The target is an inosine/xanthosine triphosphatase from an unclassified Clostridium.

Target sequence: MKILIGTKNKGKIEGAKRAFEKYFKDVTIEGISVESEVADQPVNDEILQGAKNRVKNLKKYAEENMIEADFFVAMESGITDKFGTWLNLTTVYIENKAEEGAVGFGPAYPIPDRYIDEIRKKELSYVLAKLFESKELKAPQGGIFQLSHGQVTRIDLAEQAFLMALTCFINGGIWK

Starting minibinder: GLREAHRLIMATDDPEEATRYFNQVGIAMDPALFDEDDESGLTVDEALRLGREASAKLNALLQ

In silico complex, binder last:
């Protein structure tokens, strides 16, 4: 089973691997850095659109380089207020060889309203670092890890989002 | 880095210090897991172990 994922981030790759290994044998995942074509901190509709754009660009890369894969996948995290409060949301988009697509979300978590304007300018992890008197770091894993006191990692969120999307491919095609 | 932040939290029994050091652990986890330029040499499993140990220490001190 060969998967292409639209990133080289070890944590996102690990989350995808954990999810696929629950249902498939001999899983191989290759990470390829591709563009999301959305803002660095995606908001609302940009989150899923970014994941879809990465799959589109990933498929173009695979065709140009003659790479075969069973699945093409991407993950984006961002913020949404579509449910009446600000949430961080992890989104996964998966396509198979037949271009059949599925969406999955990881568990969402609340974001303090007072930090939304700064978060939209900068990544959530940077803002949380400043709040907790920490040194600035690029794209830390740590928003949920800090907030949960270590109970939940971004890898856990990624795995759950991939599992949700995979339900569409493991149930005999009932979504067709 | 993550090894240094881990060492600091494991060495304290002060809940306020532990909270500050745990925030450093949380921030250091991302470069260890997600940054291609990471020089720590940690595997995903090693980084997760250090994070879990730090979490267990903090939660014990806050009870």
């Amino acid at each position: 089973m060969k998967i292409l994922i639209g990133t080289k981030n070890k944590g996102k790759i690990e989350g995808a691997k954990r999810a696929f290994e629950k249902y498939f044998k001999d899983v191989t995942i290759e990470g390829i850095s591709v563009e999301s074509e959305v803002a660095d901190q995606p908001v609302n509709d940009e989150i899923l659109q970014g994941a879809k754009n990465r799959v589109k660009n990933l498929k173009k890369y695979a065709e140009e380089n003659m790479i075969e894969a069973d699945f093409f996948v991407a993950m984006e995290s961002g913020i949404t207020d579509k449910f009446g409060t600000w949430l961080n949301l992890t989104t996964v988009y998966i396509e198979n060889k037949a271009e059949e697509g599925a969406v999955g979300f990881g568990p969402a978590y609340p974001i303090p309203d007072r930090y939304i304007d700064e978060i939209r300018k900068k990544e959530l992890s940077y803002v949380l670092a400043k709040l907790f008197e920490s040194k600035e770091l690029k794209a830390p894993q740590g928003g949920i890890f800090q907030l949960s006191h270590g109970q939940v990692t971004r890898i856990d969120l990624a795995e759950q989002a991939f599992l949700m999307a995979l339900t569409c491919f493991i149930n005999g095609g009932i979504w067709k | 880095g993550l090894r240094e932040a881990h060492r600091l939290i494991m060495a304290t029994d002060d809940p306020e210090e532990a909270t500050r050091y745990f925030n450093q652990v949380g921030i250091a986890m991302d470069p260890a897991l997600f940054d291609e330029d990471d020089e720590s040499g940690l595997t995903v499993d090693e980084a997760l172990r250090l994070g879990r140990e730090a979490s267990a220490k903090l939660n014990a001190l806050l009870q």

Nothing here was measured; every structure and every effect on binding is a model's prediction.

Problem: Is binding better after the binder swaps V25A and L48R, or not?

Solution: Not; it is predicted to be worse. The mutant shortens a side chain in helix 2 and puts a charge in helix 3. Neither it nor the starting design docks convincingly, so contacts cannot explain the drop. The start remains the incumbent.

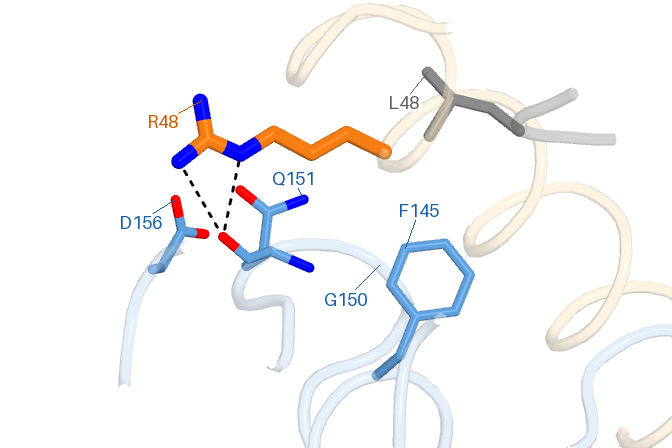
L48R near target F145, G150, Q151 and D156, with the old binder laid onto the new pose (old side chain gray, new orange, target residues blue). In every panel, a dashed line is a polar contact in that particular model; the text follows the consensus of the predictions, so the two can differ.

Problem: Say what F22T and N23M do to the interaction with the target.

Solution: They loosen it, by prediction. These helix 2 neighbors trade an aromatic ring for a small polar group and an amide for a flexible, greasy chain. Placement is still uncertain, leaving the cause open, and both swaps are dropped.

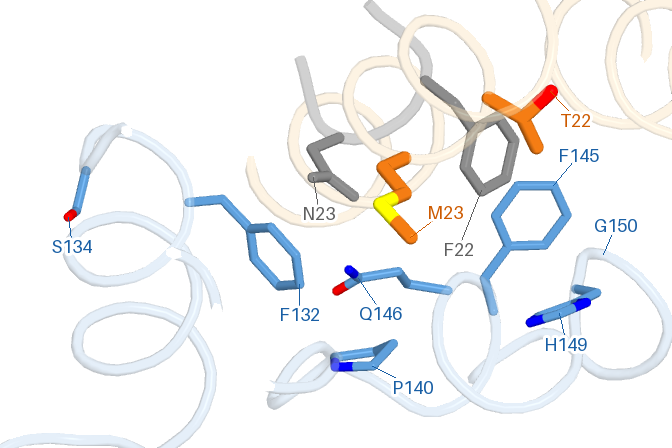
F22T and N23M with target F132, F145, Q146 and H149.

Problem: Indicate whether N23V with A32S raises, lowers or preserves binding.

Solution: It raises predicted binding, and a credible pose appears. In helix 2, V23 rests against target Q146, while S32 makes no lasting contact. A compact nonpolar side chain may seat better than asparagine, though the swaps are not tested separately. This mutant becomes the incumbent.

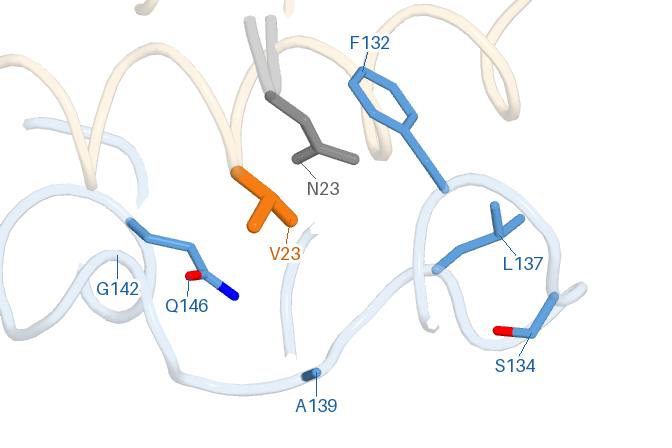
N23V among target F132, L137, A139 and Q146.

Problem: Could D35G and E36D give the binder a tighter hold?

Solution: No, the modelled hold stays similar. In the binder's loop, D35 grazes target N9, whereas G35 hydrogen-bonds to it through the backbone. E36 lies against target K8 and hydrogen-bonds to target S33, but the shorter D36 only brushes N9. Gain and loss may cancel, and the incumbent stays.

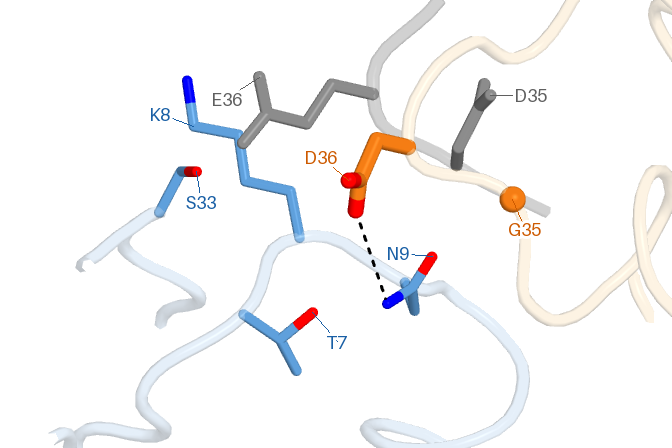
D35G and E36D beside target T7, K8, N9 and S33.

Problem: Predict the consequence of E39D and L50M for target engagement.

Solution: Probably weaker engagement, with the pose now in doubt. Neither E39 in the loop nor L50 in helix 3 has a persistent target contact in the incumbent, so the interface offers no explanation. Both swaps are discarded.

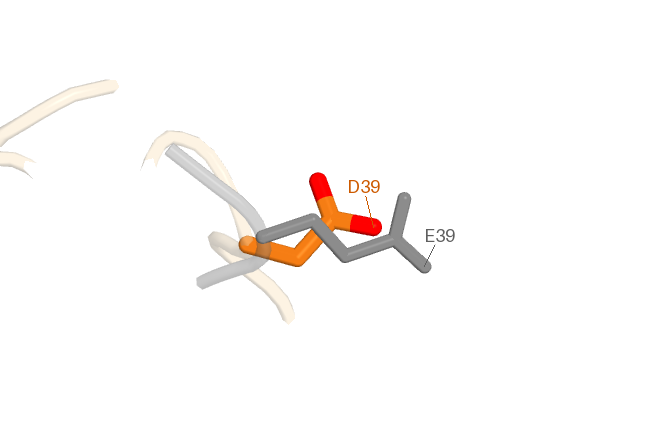
E39D, with no target residue close enough to draw.

Problem: True or false: R20Q, D30N and V44A would boost affinity.

Solution: False; predicted affinity falls sharply and no reliable pose remains. In the incumbent's helix 2, R20 leans on target L137 and D30 forms a salt bridge with target R154. V44, in helix 3, sits against target K10 and E14. Neutralizing D30 removes a charge pair and shrinking V44 removes packing surface, so several causes are plausible. The incumbent stands.

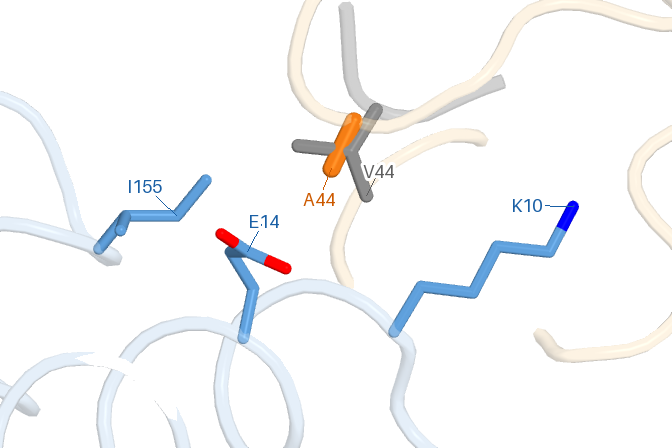
V44A with target K10, E14 and I155.

Problem: Is binding better after V23A, M29S and L58A, or not?

Solution: Not; it is predicted to be far worse, and the mutant is rejected. Beforehand, V23 meets target Q146, M29 (also helix 2) meets target F145, and L58 (helix 3) meets target H149. Trimming all three probably removes too much nonpolar surface, and the binder no longer settles clearly into place.

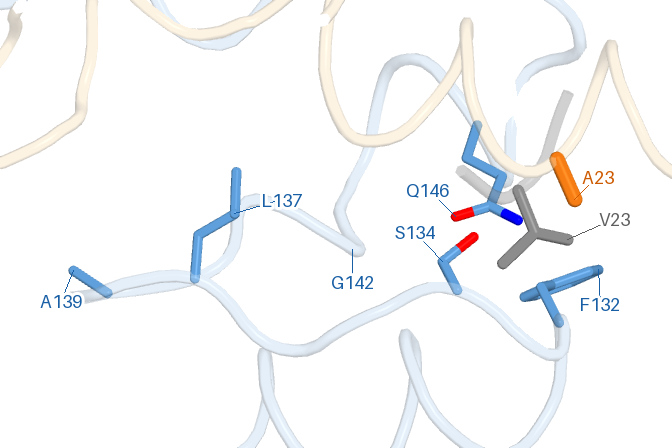
V23A near target L137, A139 and Q146.

Problem: Say what I27V and P31Q do to the interaction.

Solution: They tighten it in the model, giving a new incumbent. Position 27 loses its contact with target Q141, and position 31 has no stable contact before or after. Elsewhere, the binder's S32 gains a backbone hydrogen bond to target K10, while R20 leaves target L137. Removing proline may let the end of helix 2 adjust, but neither swap can take sole credit.

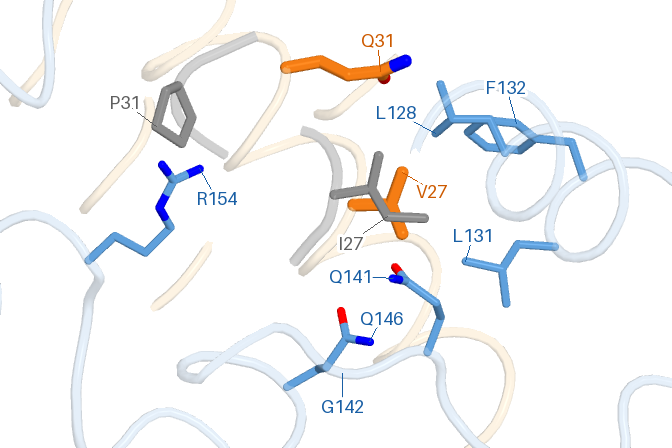
I27V and P31Q with target L128, L131, F132, Q141 and R154.

Problem: Indicate whether F22L, V44A and G51I raise, lower or preserve binding.

Solution: They greatly lower predicted binding and leave the pose unresolved. The incumbent's F22 nestles against target F145, Q146 and H149, V44 contacts target K10 and E14, and G51 in helix 3 skims F145. Smaller residues at 22 and 44 could leave gaps, while isoleucine at 51 could crowd the site. None is kept.

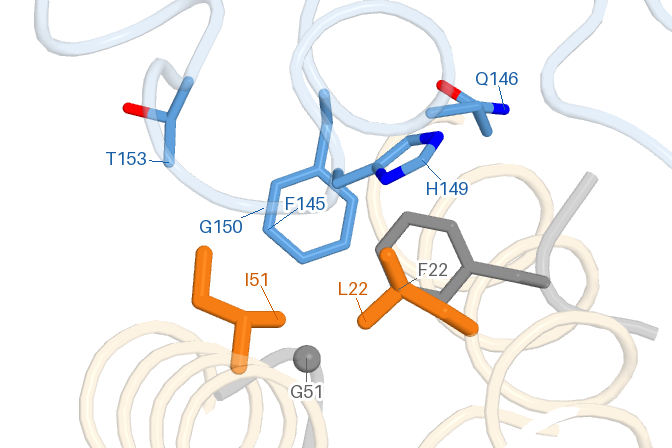
F22L and G51I around target F145, Q146, H149 and T153.

Problem: Could F22Y, V44L and N59M give the binder a tighter hold?

Solution: No, the predicted hold is much looser, with no trustworthy placement. Tyrosine adds a hydroxyl to the ring that meets target F145, Q146 and H149, and leucine adds bulk where V44 meets K10 and E14. In helix 3, methionine cannot reproduce N59's hydrogen bond to the H149 backbone. Any of these could matter, and the incumbent stays.

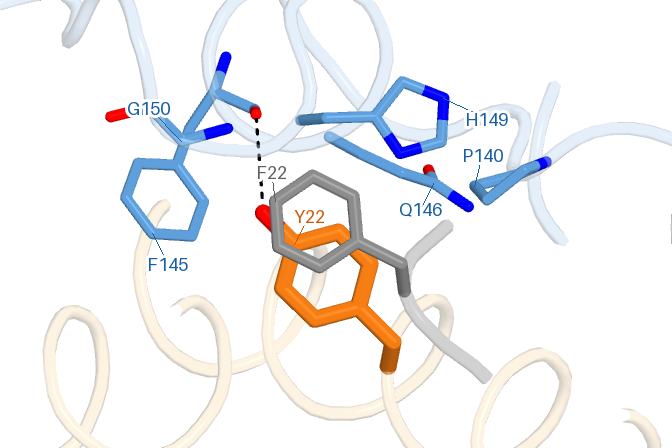
F22Y beside target P140, F145, Q146 and H149.

Problem: Predict the consequence of L48S and L62F for target engagement.

Solution: Probably far weaker engagement, so both helix 3 swaps are dropped. L48 lies against target I155, a contact the small, polar serine fails to keep. L62 just reaches target H149, and F62 makes no consistent contact. Losing the hydrophobic leucine–isoleucine pairing is the likelier cause, though it is not isolated.

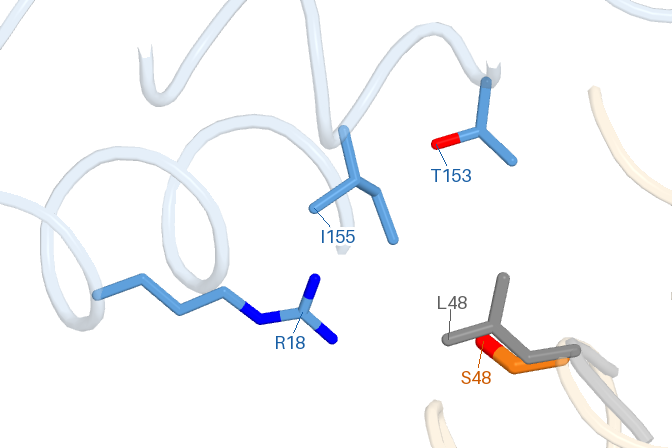
L48S with target R18, T153 and I155.

Problem: True or false: D35G, R52Y and S55A would boost affinity.

Solution: True, predicted affinity goes up, and all three are carried forward. In helix 3, R52 only grazes target F145, whereas Y52 presses against both F145 and T153. S55 hydrogen-bonds to the target H149 backbone; A55 instead lightly touches F145, H149 and G150. Position 35 brushes target N9 either way. The binder also loses hydrogen bonds from S32 and L33 to target K10 and from E36 to target T7. The new aromatic packing may outweigh these losses.

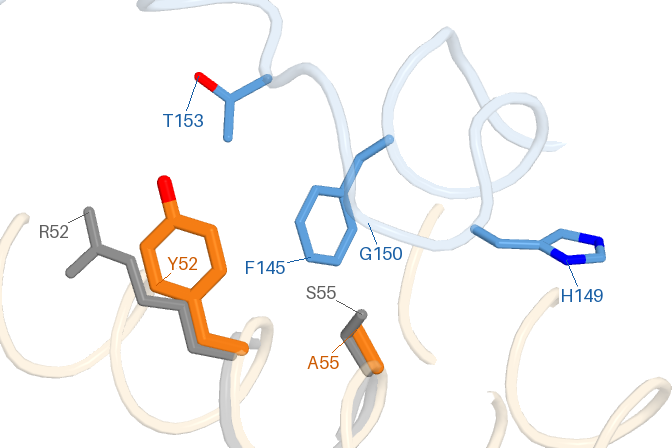
R52Y and S55A with target F145, H149, G150 and T153.

Problem: Is binding better after F22L, L48T and Y52F, or not?

Solution: Not; the prediction is worse, and the incumbent holds. L22 keeps target Q146 and H149 but loses F145, and T48 gives up target I155. F52 retains both of tyrosine's partners, F145 and T153, which points suspicion toward the other two swaps.

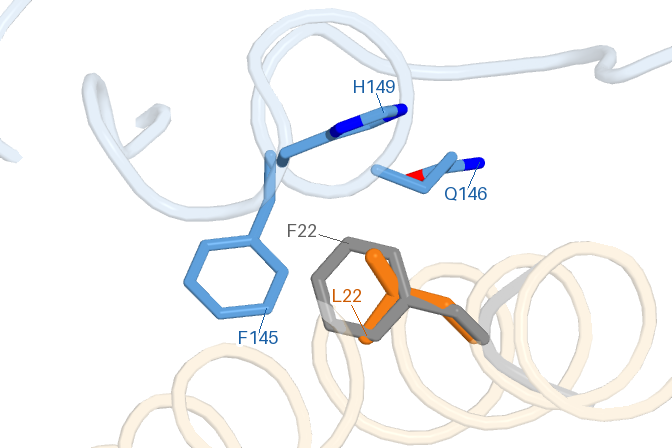
F22L near target F145, Q146 and H149, with the old binder laid onto the new pose.

Problem: Say what V27I and N59Q do to the interaction.

Solution: They loosen the modelled interaction and are not adopted. V27 skims target G142, while I27 settles against target A129. The longer Q59 loses asparagine's hydrogen bond to the target H149 backbone and merely brushes H149 and Q151. The binder's L58 also slips off H149, suggesting that this end of helix 3 is less well anchored.

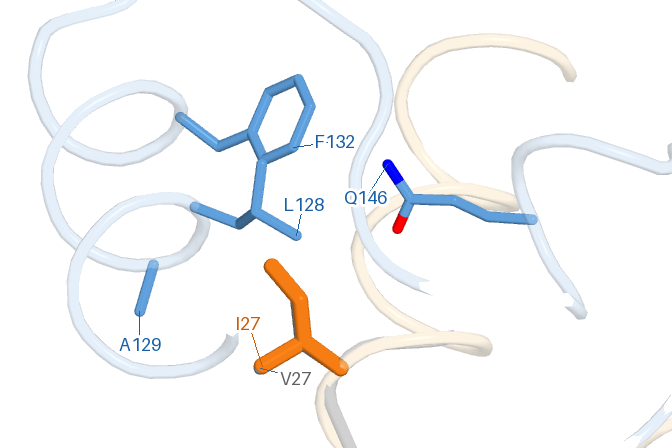
V27I with target L128, A129, F132 and Q146, the old binder laid onto the new pose.

Problem: Indicate whether V27I, M29Y and N59Q raise, lower or preserve binding.

Solution: They lower predicted binding steeply, so the incumbent remains. I27 now reaches target Q141, and Y29 adds target T153 to methionine's F145 contact. R20 regains target L137, and S32 its backbone hydrogen bond to target K10. Yet Q59 again lacks the bond to H149. The extra drop relative to the previous mutant implicates M29Y, perhaps through crowding, although the contacts do not explain it.

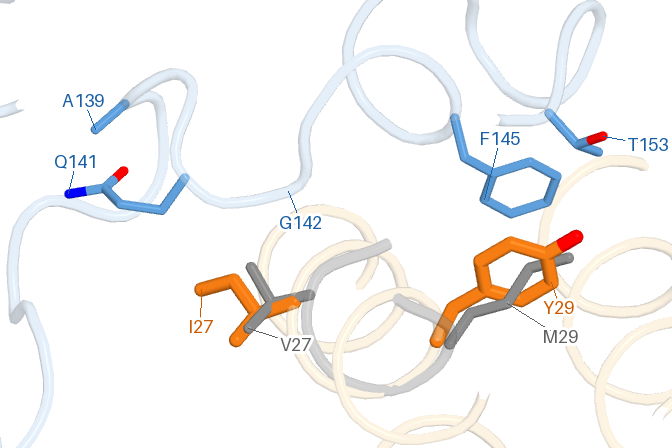
V27I and M29Y with target Q141, G142, F145 and T153.

Problem: Could Q24M, V27I and A56D give the binder a tighter hold?

Solution: Yes, a tighter predicted hold, and all three are kept. In helix 2, Q24 has no enduring contact, but M24 lies against target L128, L131 and F132, a hydrophobic patch that should suit methionine. I27 exchanges valine's glancing touch on target G142 for packing against L124 and Q141. Position 56, in helix 3, stays out of contact. R20 recovers target L137, and V23 adds target L131. Since V27I also appears in two losing mutants, its own contribution is uncertain.

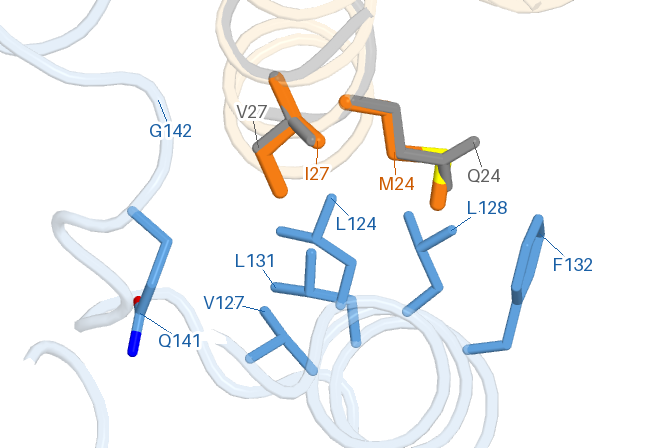
Q24M and V27I among target L124, L128, L131, F132 and Q141, with the old binder laid onto the new pose.

This last mutant is the best overall, predicted to bind far better than the start and with a well-defined interface. It carries N23V, Q24M, P31Q, A32S, D35G, R52Y, S55A and A56D, with position 27 back to isoleucine.

Final sequence: GLREAHRLIMATDDPEEATRYFVMVGIAMDQSLFGEDDESGLTVDEALRLGYEAADKLNALLQ

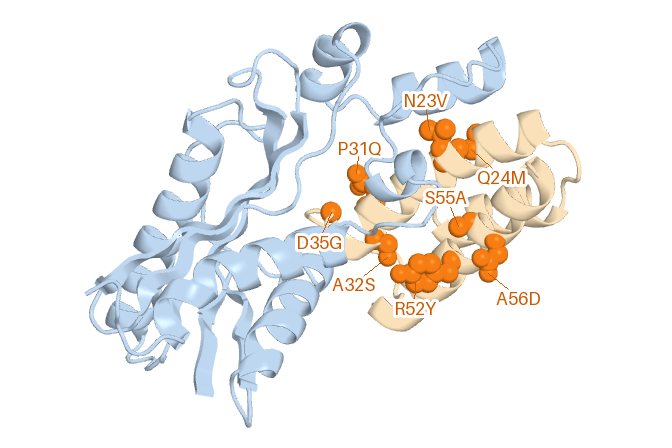
The final complex, with the target pale blue, the binder pale orange and side chains that differ from the start as orange spheres.

The predictions favor a binder that covers two largely nonpolar patches. For target L124, L128, L131 and F132, they favor greasy side chains: V23, M24 and I27. Around target F145, H149 and T153, they favor aromatic rings at 22 and 52, supported by M29 and L58. Alongside, the binder's F34 and L48 cover target I155, and V44 fits against target K10 and E14.

The favored polar anchors are an acid at 30 for target R154 and asparagine at 59 for the H149 backbone. In the final model, the binder's D38 also pairs with target K10.

The predictions discourage replacing F22, V44 or N59, putting polar residues at 48, placing tyrosine at 29, and trimming several packing residues at once. Because every mutant combines swaps, these preferences are inferences from recurring patterns and contacts.